# Substitutions in a nanobody directed at a nitroreductase family protein

The target was a nitroreductase family protein from Anaerostipes.

Target sequence: MNRVMISEKAKTVFDVISSRRSCRAYQEKDIPDEELNLILAAGRMAPSGGNSKTARVIVFLREDIITELESRVQYEFAGMLYKEGMYKSLYSTIKKAREKNLHFTYGAPVLILLANKKEYENRIADCAVMAENMMIAAASLEIGSCYVNQVHWLSDNVYIRNFLEMYGLEKDEDICASLILGYPDQAFGDRIDRGNKTLIYK

Starting nanobody, numbered sequentially rather than by an antibody scheme: QVQLQESGGGLVEAGGSLRLSCLGSGLTGPFHERGWFRQAPGKEREFVASIDKETGDTNYADSVKGRFTISRDNAKNTVYLQMSSLKPEDTAVYYCAGSSSARSQVWGQGTQVTVSS

Backbone model:
Amino acid sequence: MNRVMISEKAKTVFDVISSRRSCRAYQEKDIPDEELNLILAAGRMAPSGGNSKTARVIVFLREDIITELESRVQYEFAGMLYKEGMYKSLYSTIKKAREKNLHFTYGAPVLILLANKKEYENRIADCAVMAENMMIAAASLEIGSCYVNQVHWLSDNVYIRNFLEMYGLEKDEDICASLILGYPDQAFGDRIDRGNKTLIYK
Amino acid sequence: QVQLQESGGGLVEAGGSLRLSCLGSGLTGPFHERGWFRQAPGKEREFVASIDKETGDTNYADSVKGRFTISRDNAKNTVYLQMSSLKPEDTAVYYCAGSSSARSQVWGQGTQVTVSS
Repeated sequence: MNRVMISEKAKTVFDVISSRRSCRAYQEKDIPDEELNLILAAGRMAPSGGNSKTARVIVFLREDIITELESRVQYEFAGMLYKEGMYKSLYSTIKKAREKNLHFTYGAPVLILLANKKEYENRIADCAVMAENMMIAAASLEIGSCYVNQVHWLSDNVYIRNFLEMYGLEKDEDICASLILGYPDQAFGDRIDRGNKTLIYK
Repeated sequence: QVQLQESGGGLVEAGGSLRLSCLGSGLTGPFHERGWFRQAPGKEREFVASIDKETGDTNYADSVKGRFTISRDNAKNTVYLQMSSLKPEDTAVYYCAGSSSARSQVWGQGTQVTVSS
């Protein structure tokens, strides 16, 4: 009876996946263009529904642009009231915004927004798969990342849209996913697979 | 549907007091939080205070803690903002807001508060 052997390539991939953690503290060190381009290429190689490839990638490297977007996001969430609800993350976002302490990029030097067509049914899924590819590629380069939703949650907000349209968001697009990148300024323990419930029928 | 109407604004000297009222109508659904926001000329709108309609839990901006008190009268569908120890920097248009269980937030028309030095 033969045992399944795990190749070095397979071991490397699982090690990278296991090492990826959500990073919420970043060094001020910039990501070199060569490494950023590898991460972006990984995203572009993600599958899409029906091979549509309608997703677009908007990359912010300039601190002034990122800071202005953060300020607008904080302003809009600070104007919201709490709702009885299911989203603890939304409640926390509003609370931090009211305290003028909502910094959803955590000081990361790179913010990536993933836009797609509003009427495309797989718009969010395609962008989420692109973002995951980018985060895995970043982990392989020892670059930290975090999936962030604040801009997606405000994708139909006029004040946010007016800003983003200055930077290439099209009127027929939504921000469907976003992530931040930077060298980590925090330590991580090993990721423990605690498992989602899985049903296997043999 | 849901409409909010503010009243009680006006001109007051520094150190004085005012009481703002926010009358709500069309509040037949789960209308969970009511609040006050303000906007001074040339400045961004900012949060002032909120109250949970059901629990009575309150929240205040740091700039008004100890000076402003939010309260409710559920029978009258009214929320009050008692403002004491007013300062010139409290000068603003004050807006009442209410959230529904749906996705929308409703704003009133605003009432002017002017604090003279």

All structures and binding changes described here were computed predictions, not experimental observations.

(1) The substitution p.Ser50Trp, in CDR2, was predicted to make the nanobody far inferior to the parent sequence in binding the target. Ser50 had only grazed target Leu81 and Arg98, and with tryptophan the complex could not be modelled reliably. The bulky indole probably exceeded the space available, and serine was kept.

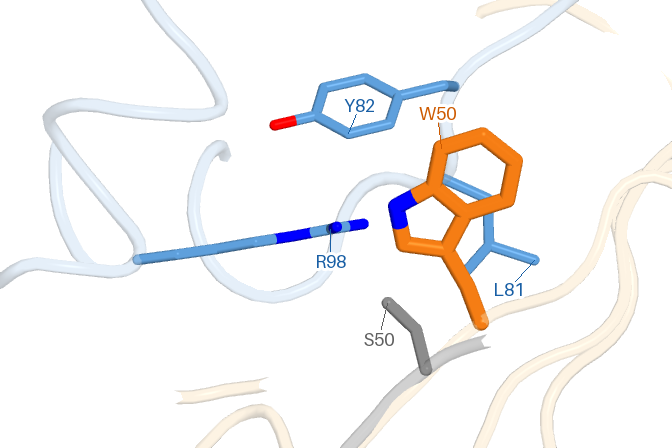
The p.Ser50Trp site, with the old side chain in gray, the new one in orange and target Leu81, Tyr82 and Arg98 in blue. These views use one predicted model apiece and draw its polar contacts as dashes; the text counts only contacts that most of the models share.

(2) According to the prediction, the CDR3 variant p.Ala97Phe bound far worse than the parent sequence. Ala97 had made marginal contact with target Leu81, whereas the variant had no dependable binding arrangement. Although phenylalanine often pairs well with leucine, there may have been no room for a ring here, and the substitution was discarded.

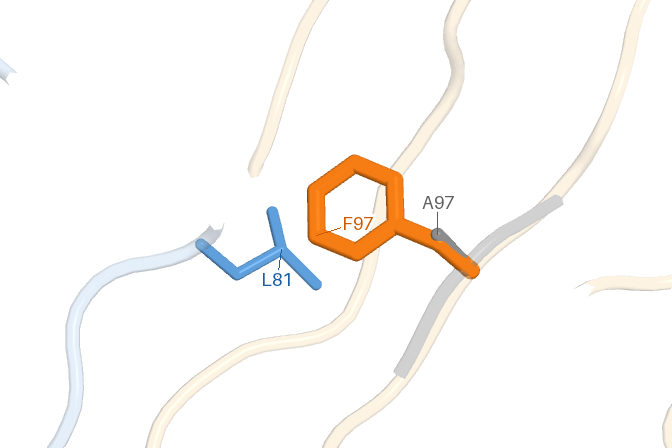
The p.Ala97Phe variant superimposed on the parent pose, with target Leu81.

(3) When introduced at the same position, p.Ala97Tyr severely impaired predicted binding. The light contact with target Leu81 again gave way to an uncertain complex. The similar results with and without a ring hydroxyl suggested that size was the obstacle, and alanine remained.

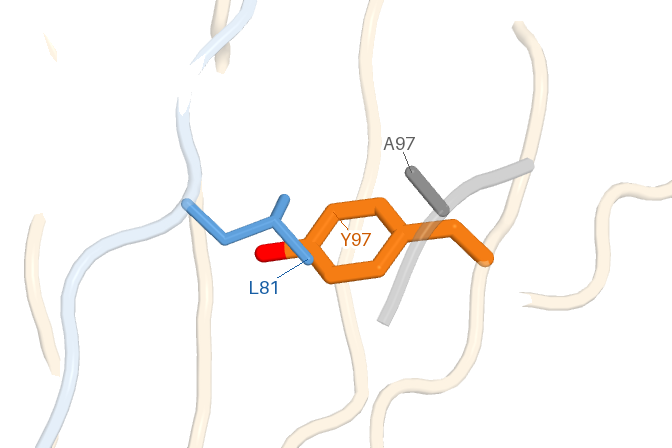
The p.Ala97Tyr substitution beside target Leu81.

(4) The target was next modelled with the p.Ser50Phe variant, which was expected to associate less readily than the parent sequence. Serine had lain at the edge of contact with target Leu81 and Arg98, and phenylalanine yielded no trustworthy orientation. The penalty was smaller than with tryptophan, consistent with crowding by a smaller ring, and the substitution was not retained.

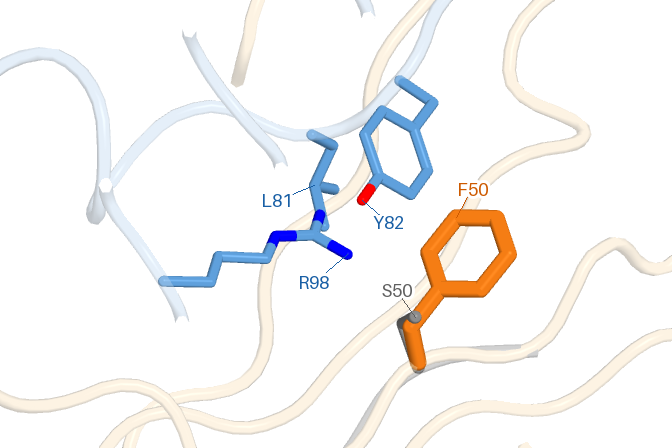
The p.Ser50Phe variant overlaid on the parent pose, with target Leu81, Tyr82 and Arg98.

(5) In terms of predicted binding, p.His32Tyr in CDR1 made the nanobody superior to the parent sequence. His32 had rested against target Glu84 alone, while Tyr32 lay against target Tyr82, Lys83 and Glu84, so the larger ring apparently covered more of this loop. Elsewhere, binder Glu46 gained a salt bridge to target Lys100, and binder Ser50 a hydrogen bond to target Arg98, which may also have contributed. This variant became the parent sequence.

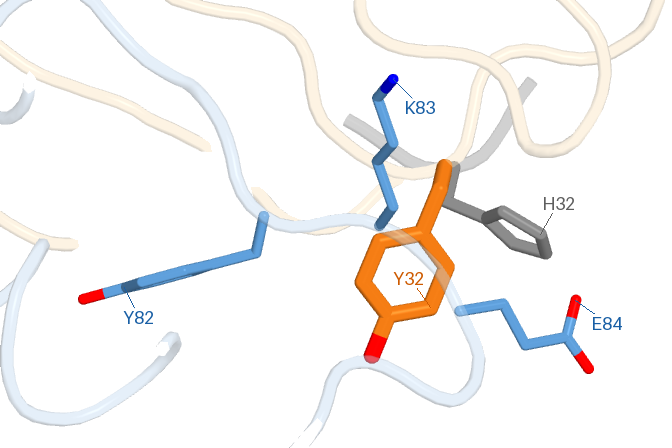
The p.His32Tyr substitution with target Tyr82, Lys83 and Glu84.

(6) The p.Tyr32Met variant was computed to bind worse than the new parent sequence. Methionine reached the same three target residues, but binder Glu46 lost its salt bridge to target Lys100, and binder Ser99 its hydrogen bond to the backbone of target Tyr82. A flexible chain may have steadied the interface less well than a rigid ring, and Tyr32 was kept.

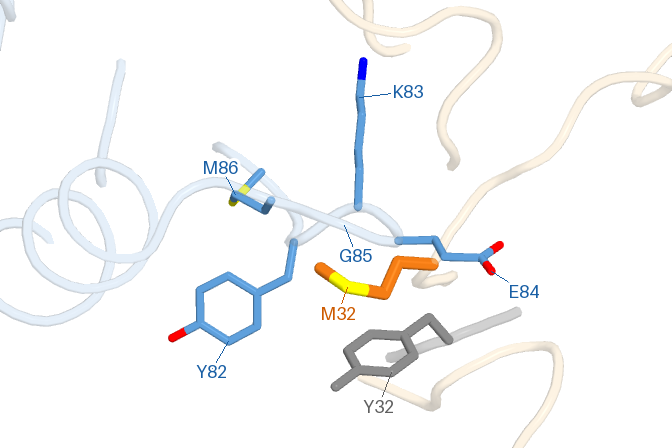
The p.Tyr32Met substitution with the target segment from Tyr82 to Met86.

(7) Introducing p.Tyr32Leu impaired modelled binding. Leucine maintained contact with target Lys83 and Glu84 but not with Tyr82. Its shorter, branched side chain presumably could not span the loop as tyrosine had, and it was not adopted.

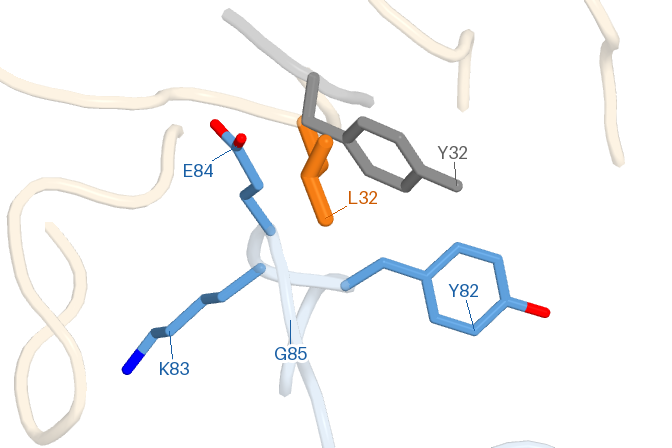
The p.Tyr32Leu substitution with target Tyr82, Lys83, Glu84 and Gly85.

(8) The CDR2 variant p.Asn59Tyr was predicted to associate with the target far less readily than the parent sequence. Asn59 had brushed target Tyr82 and Arg98, and the variant could not be placed on the target with confidence. As at binder position 50, an aromatic ring near these target residues may have caused crowding. Asparagine was retained.

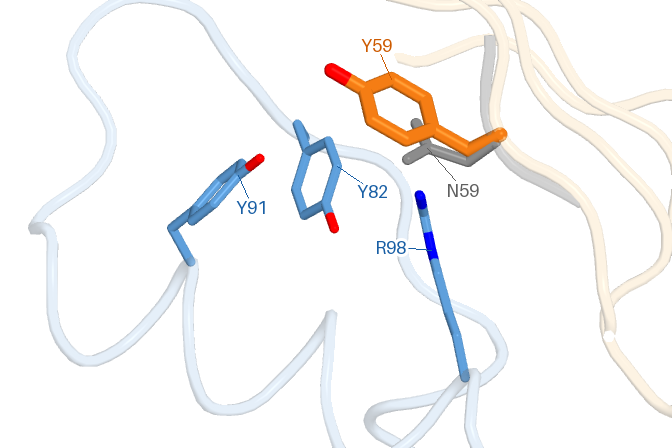
The p.Asn59Tyr variant superimposed on the parent pose, with target Tyr82, Tyr91 and Arg98.

(9) In computed binding, p.Tyr32Asn left the nanobody inferior to the parent sequence. Asn32 kept none of tyrosine's contacts with the target loop in a stable form, and the nanobody shifted position. Binder Trp107 now met target Gly79, but the links from binder Glu33 and Ser50 to target Arg98 were lost, as was the salt bridge from binder Glu46 to target Lys100. A small polar residue seemed unable to maintain the earlier orientation, and tyrosine stayed.

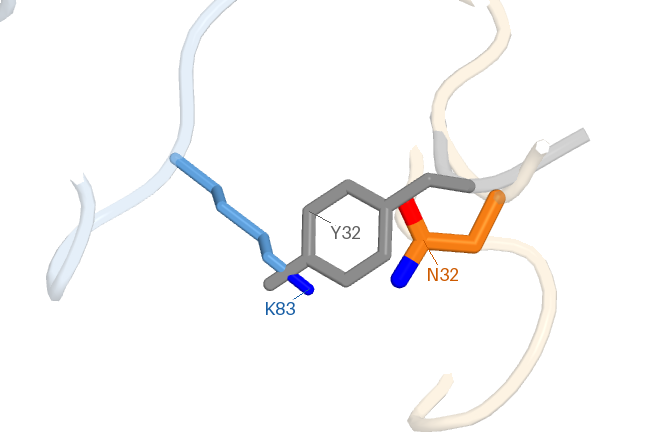
The p.Tyr32Asn site with target Lys83, showing the parent nanobody overlaid on the variant's pose.

(10) According to the prediction, the p.Ser50Tyr variant bound far worse than the parent sequence. Ser50 had by now acquired its hydrogen bond to target Arg98, and tyrosine, despite also bearing a hydroxyl, gave no reliable complex. Because tryptophan and phenylalanine had fared poorly before that bond appeared, bulk was the likelier shared cause. Serine was preserved.

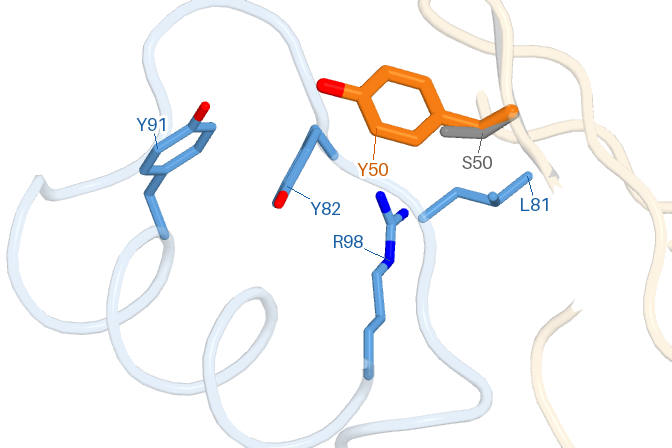
The p.Ser50Tyr variant laid over the parent pose, with target Leu81, Tyr82, Tyr91 and Arg98.

(11) When introduced into CDR1, p.Arg34Met improved predicted binding. Arginine and methionine both made only glancing contact with target Leu81, so the contacts did not explain the gain. Removing a positive charge near a hydrophobic residue was one possible reason. The substitution was carried forward alongside Tyr32.

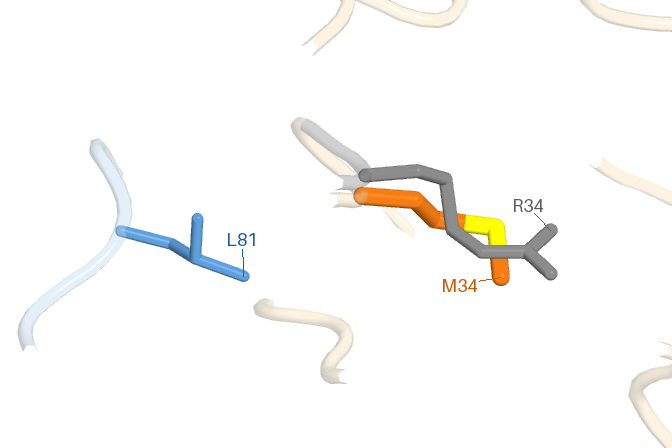
The p.Arg34Met substitution near target Leu81.

(12) Modelled with the target, the CDR3 variant p.Gln105Ile associated far less readily than the parent sequence. Gln105 had formed hydrogen bonds to the backbone of target Gly79 and Leu81 while lying against target Met80 and Leu81. With isoleucine, no well-defined binding mode emerged. Its branched hydrocarbon side chain cannot form those hydrogen bonds, which probably accounted for the loss, and glutamine was kept.

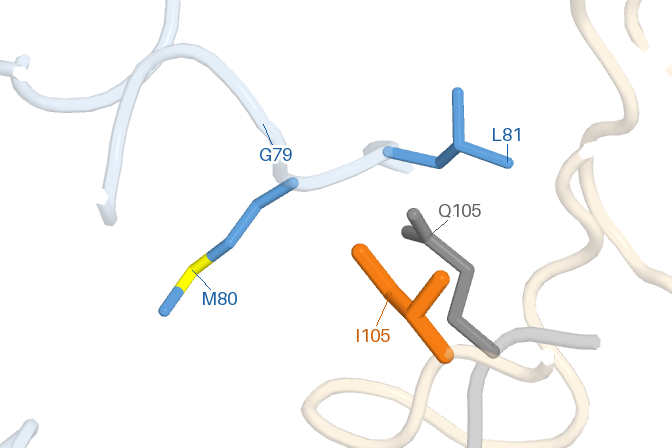
The p.Gln105Ile substitution with target Gly79, Met80 and Leu81.

(13) The CDR2 substitution p.Thr55Gly was predicted to make the nanobody a better binder than the parent sequence. Neither residue had persistent contact with the target, so no direct interaction explained the result. Glycine tolerates backbone angles that threonine disfavors and may have eased the CDR2 turn. It was incorporated into the parent sequence.

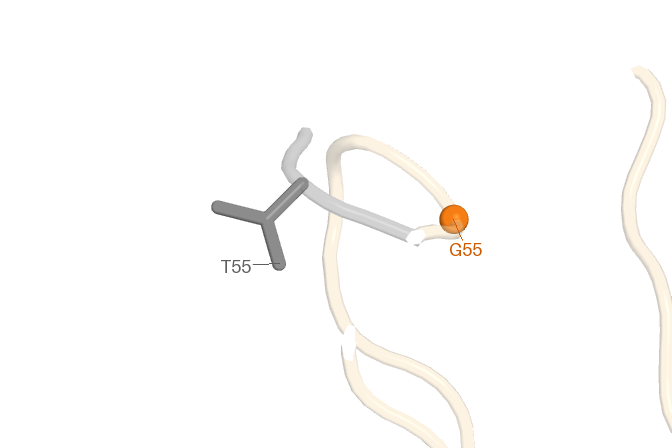
The p.Thr55Gly site, with the parent nanobody overlaid on the variant's pose and no target residue near enough to be drawn.

(14) The CDR2 variant p.Asp52Phe was computed to bind about as well as the parent sequence. Asp52 had made no lasting contact, whereas Phe52 rested on target Tyr82, and binder Lys53 gained a salt bridge to target Glu84. These additions brought no evident benefit, for reasons the contacts did not reveal, and aspartate remained.

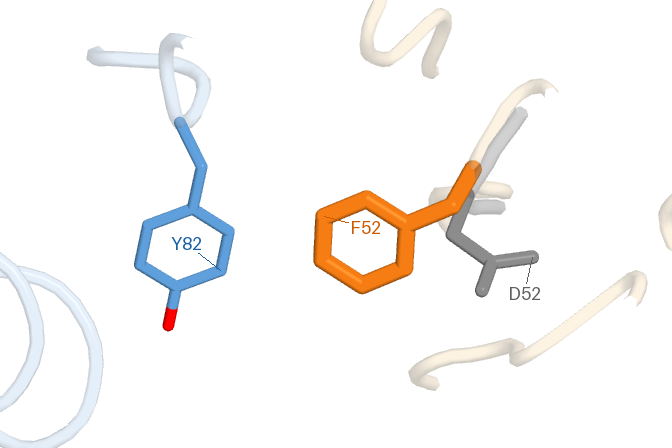
The p.Asp52Phe substitution beside target Tyr82.

(15) When placed in CDR3, p.Ser101Pro had no appreciable effect on predicted binding. Ser101 had skimmed target Lys83 and Glu84, while proline made no consistent contact. Those peripheral contacts therefore appeared to contribute little, and the parent sequence was unchanged.

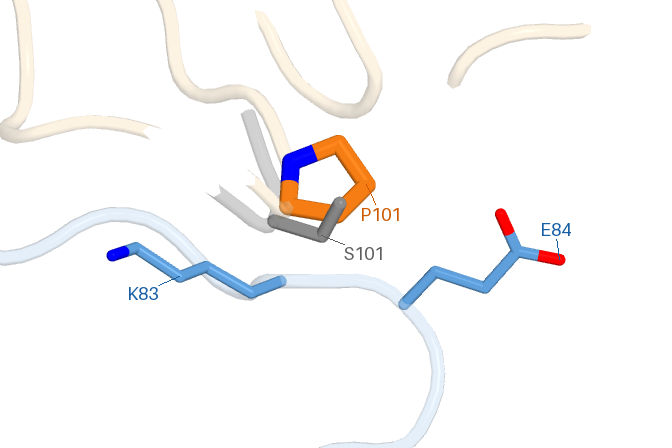
The p.Ser101Pro substitution with target Lys83 and Glu84.

(16) The CDR1 variant p.Thr28Lys was expected to associate with the target about as readily as the parent sequence. Neither side chain engaged the target stably, so the added charge presumably lay too far from the interface to matter. It was not carried forward.

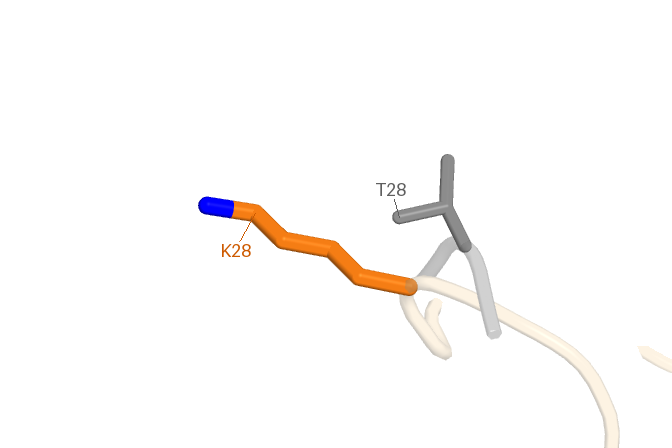
The p.Thr28Lys site, with no target residue close enough to be drawn.

The best design overall combined p.His32Tyr, p.Arg34Met and p.Thr55Gly. It was predicted to bind far better than the starting nanobody, although its interface was modelled with only moderate confidence.

Final sequence: QVQLQESGGGLVEAGGSLRLSCLGSGLTGPFYEMGWFRQAPGKEREFVASIDKEGGDTNYADSVKGRFTISRDNAKNTVYLQMSSLKPEDTAVYYCAGSSSARSQVWGQGTQVTVSS

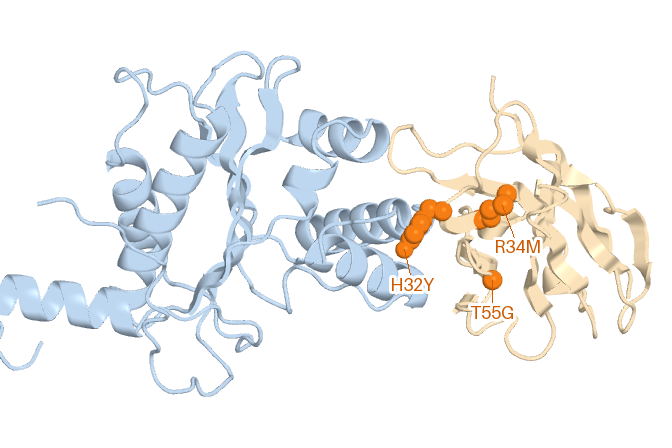
The whole final complex, with the target in pale blue, the nanobody in pale orange and the side chains that differ from the start as orange spheres.

Taken together, the predictions favored a binder that gripped the target from Gly79 to Glu84 through both packing and backbone hydrogen bonds. Tyrosine at binder position 32 suited this segment better than histidine, methionine, leucine or asparagine. Binder Gln105 bonded to the backbone of target Gly79 and Leu81, and binder Glu33 and Ser99 to that of target Tyr82, while the backbone of binder Arg103 bonded to target Lys83. Around this core, binder Glu33 and Glu46 supplied acidic partners for target Arg98 and Lys100, respectively. The nanobody framework added packing, with Phe37 against target Gly79 and Leu81, Phe47 against target Arg98, and Glu44 and Arg45 against target Tyr75. Of these binder positions, only 32 and 105 were varied, so the roles of the others rested on modelled contacts alone.

The predictions also favored a small serine at binder position 50 and alanine at 97, methionine over arginine at 34, and glycine over threonine at 55. They disfavored aromatic rings at positions 50, 59 and 97, where light contact apparently did not mean spare room, and the exchange of the hydrogen-bonding Gln105 for a hydrophobic isoleucine.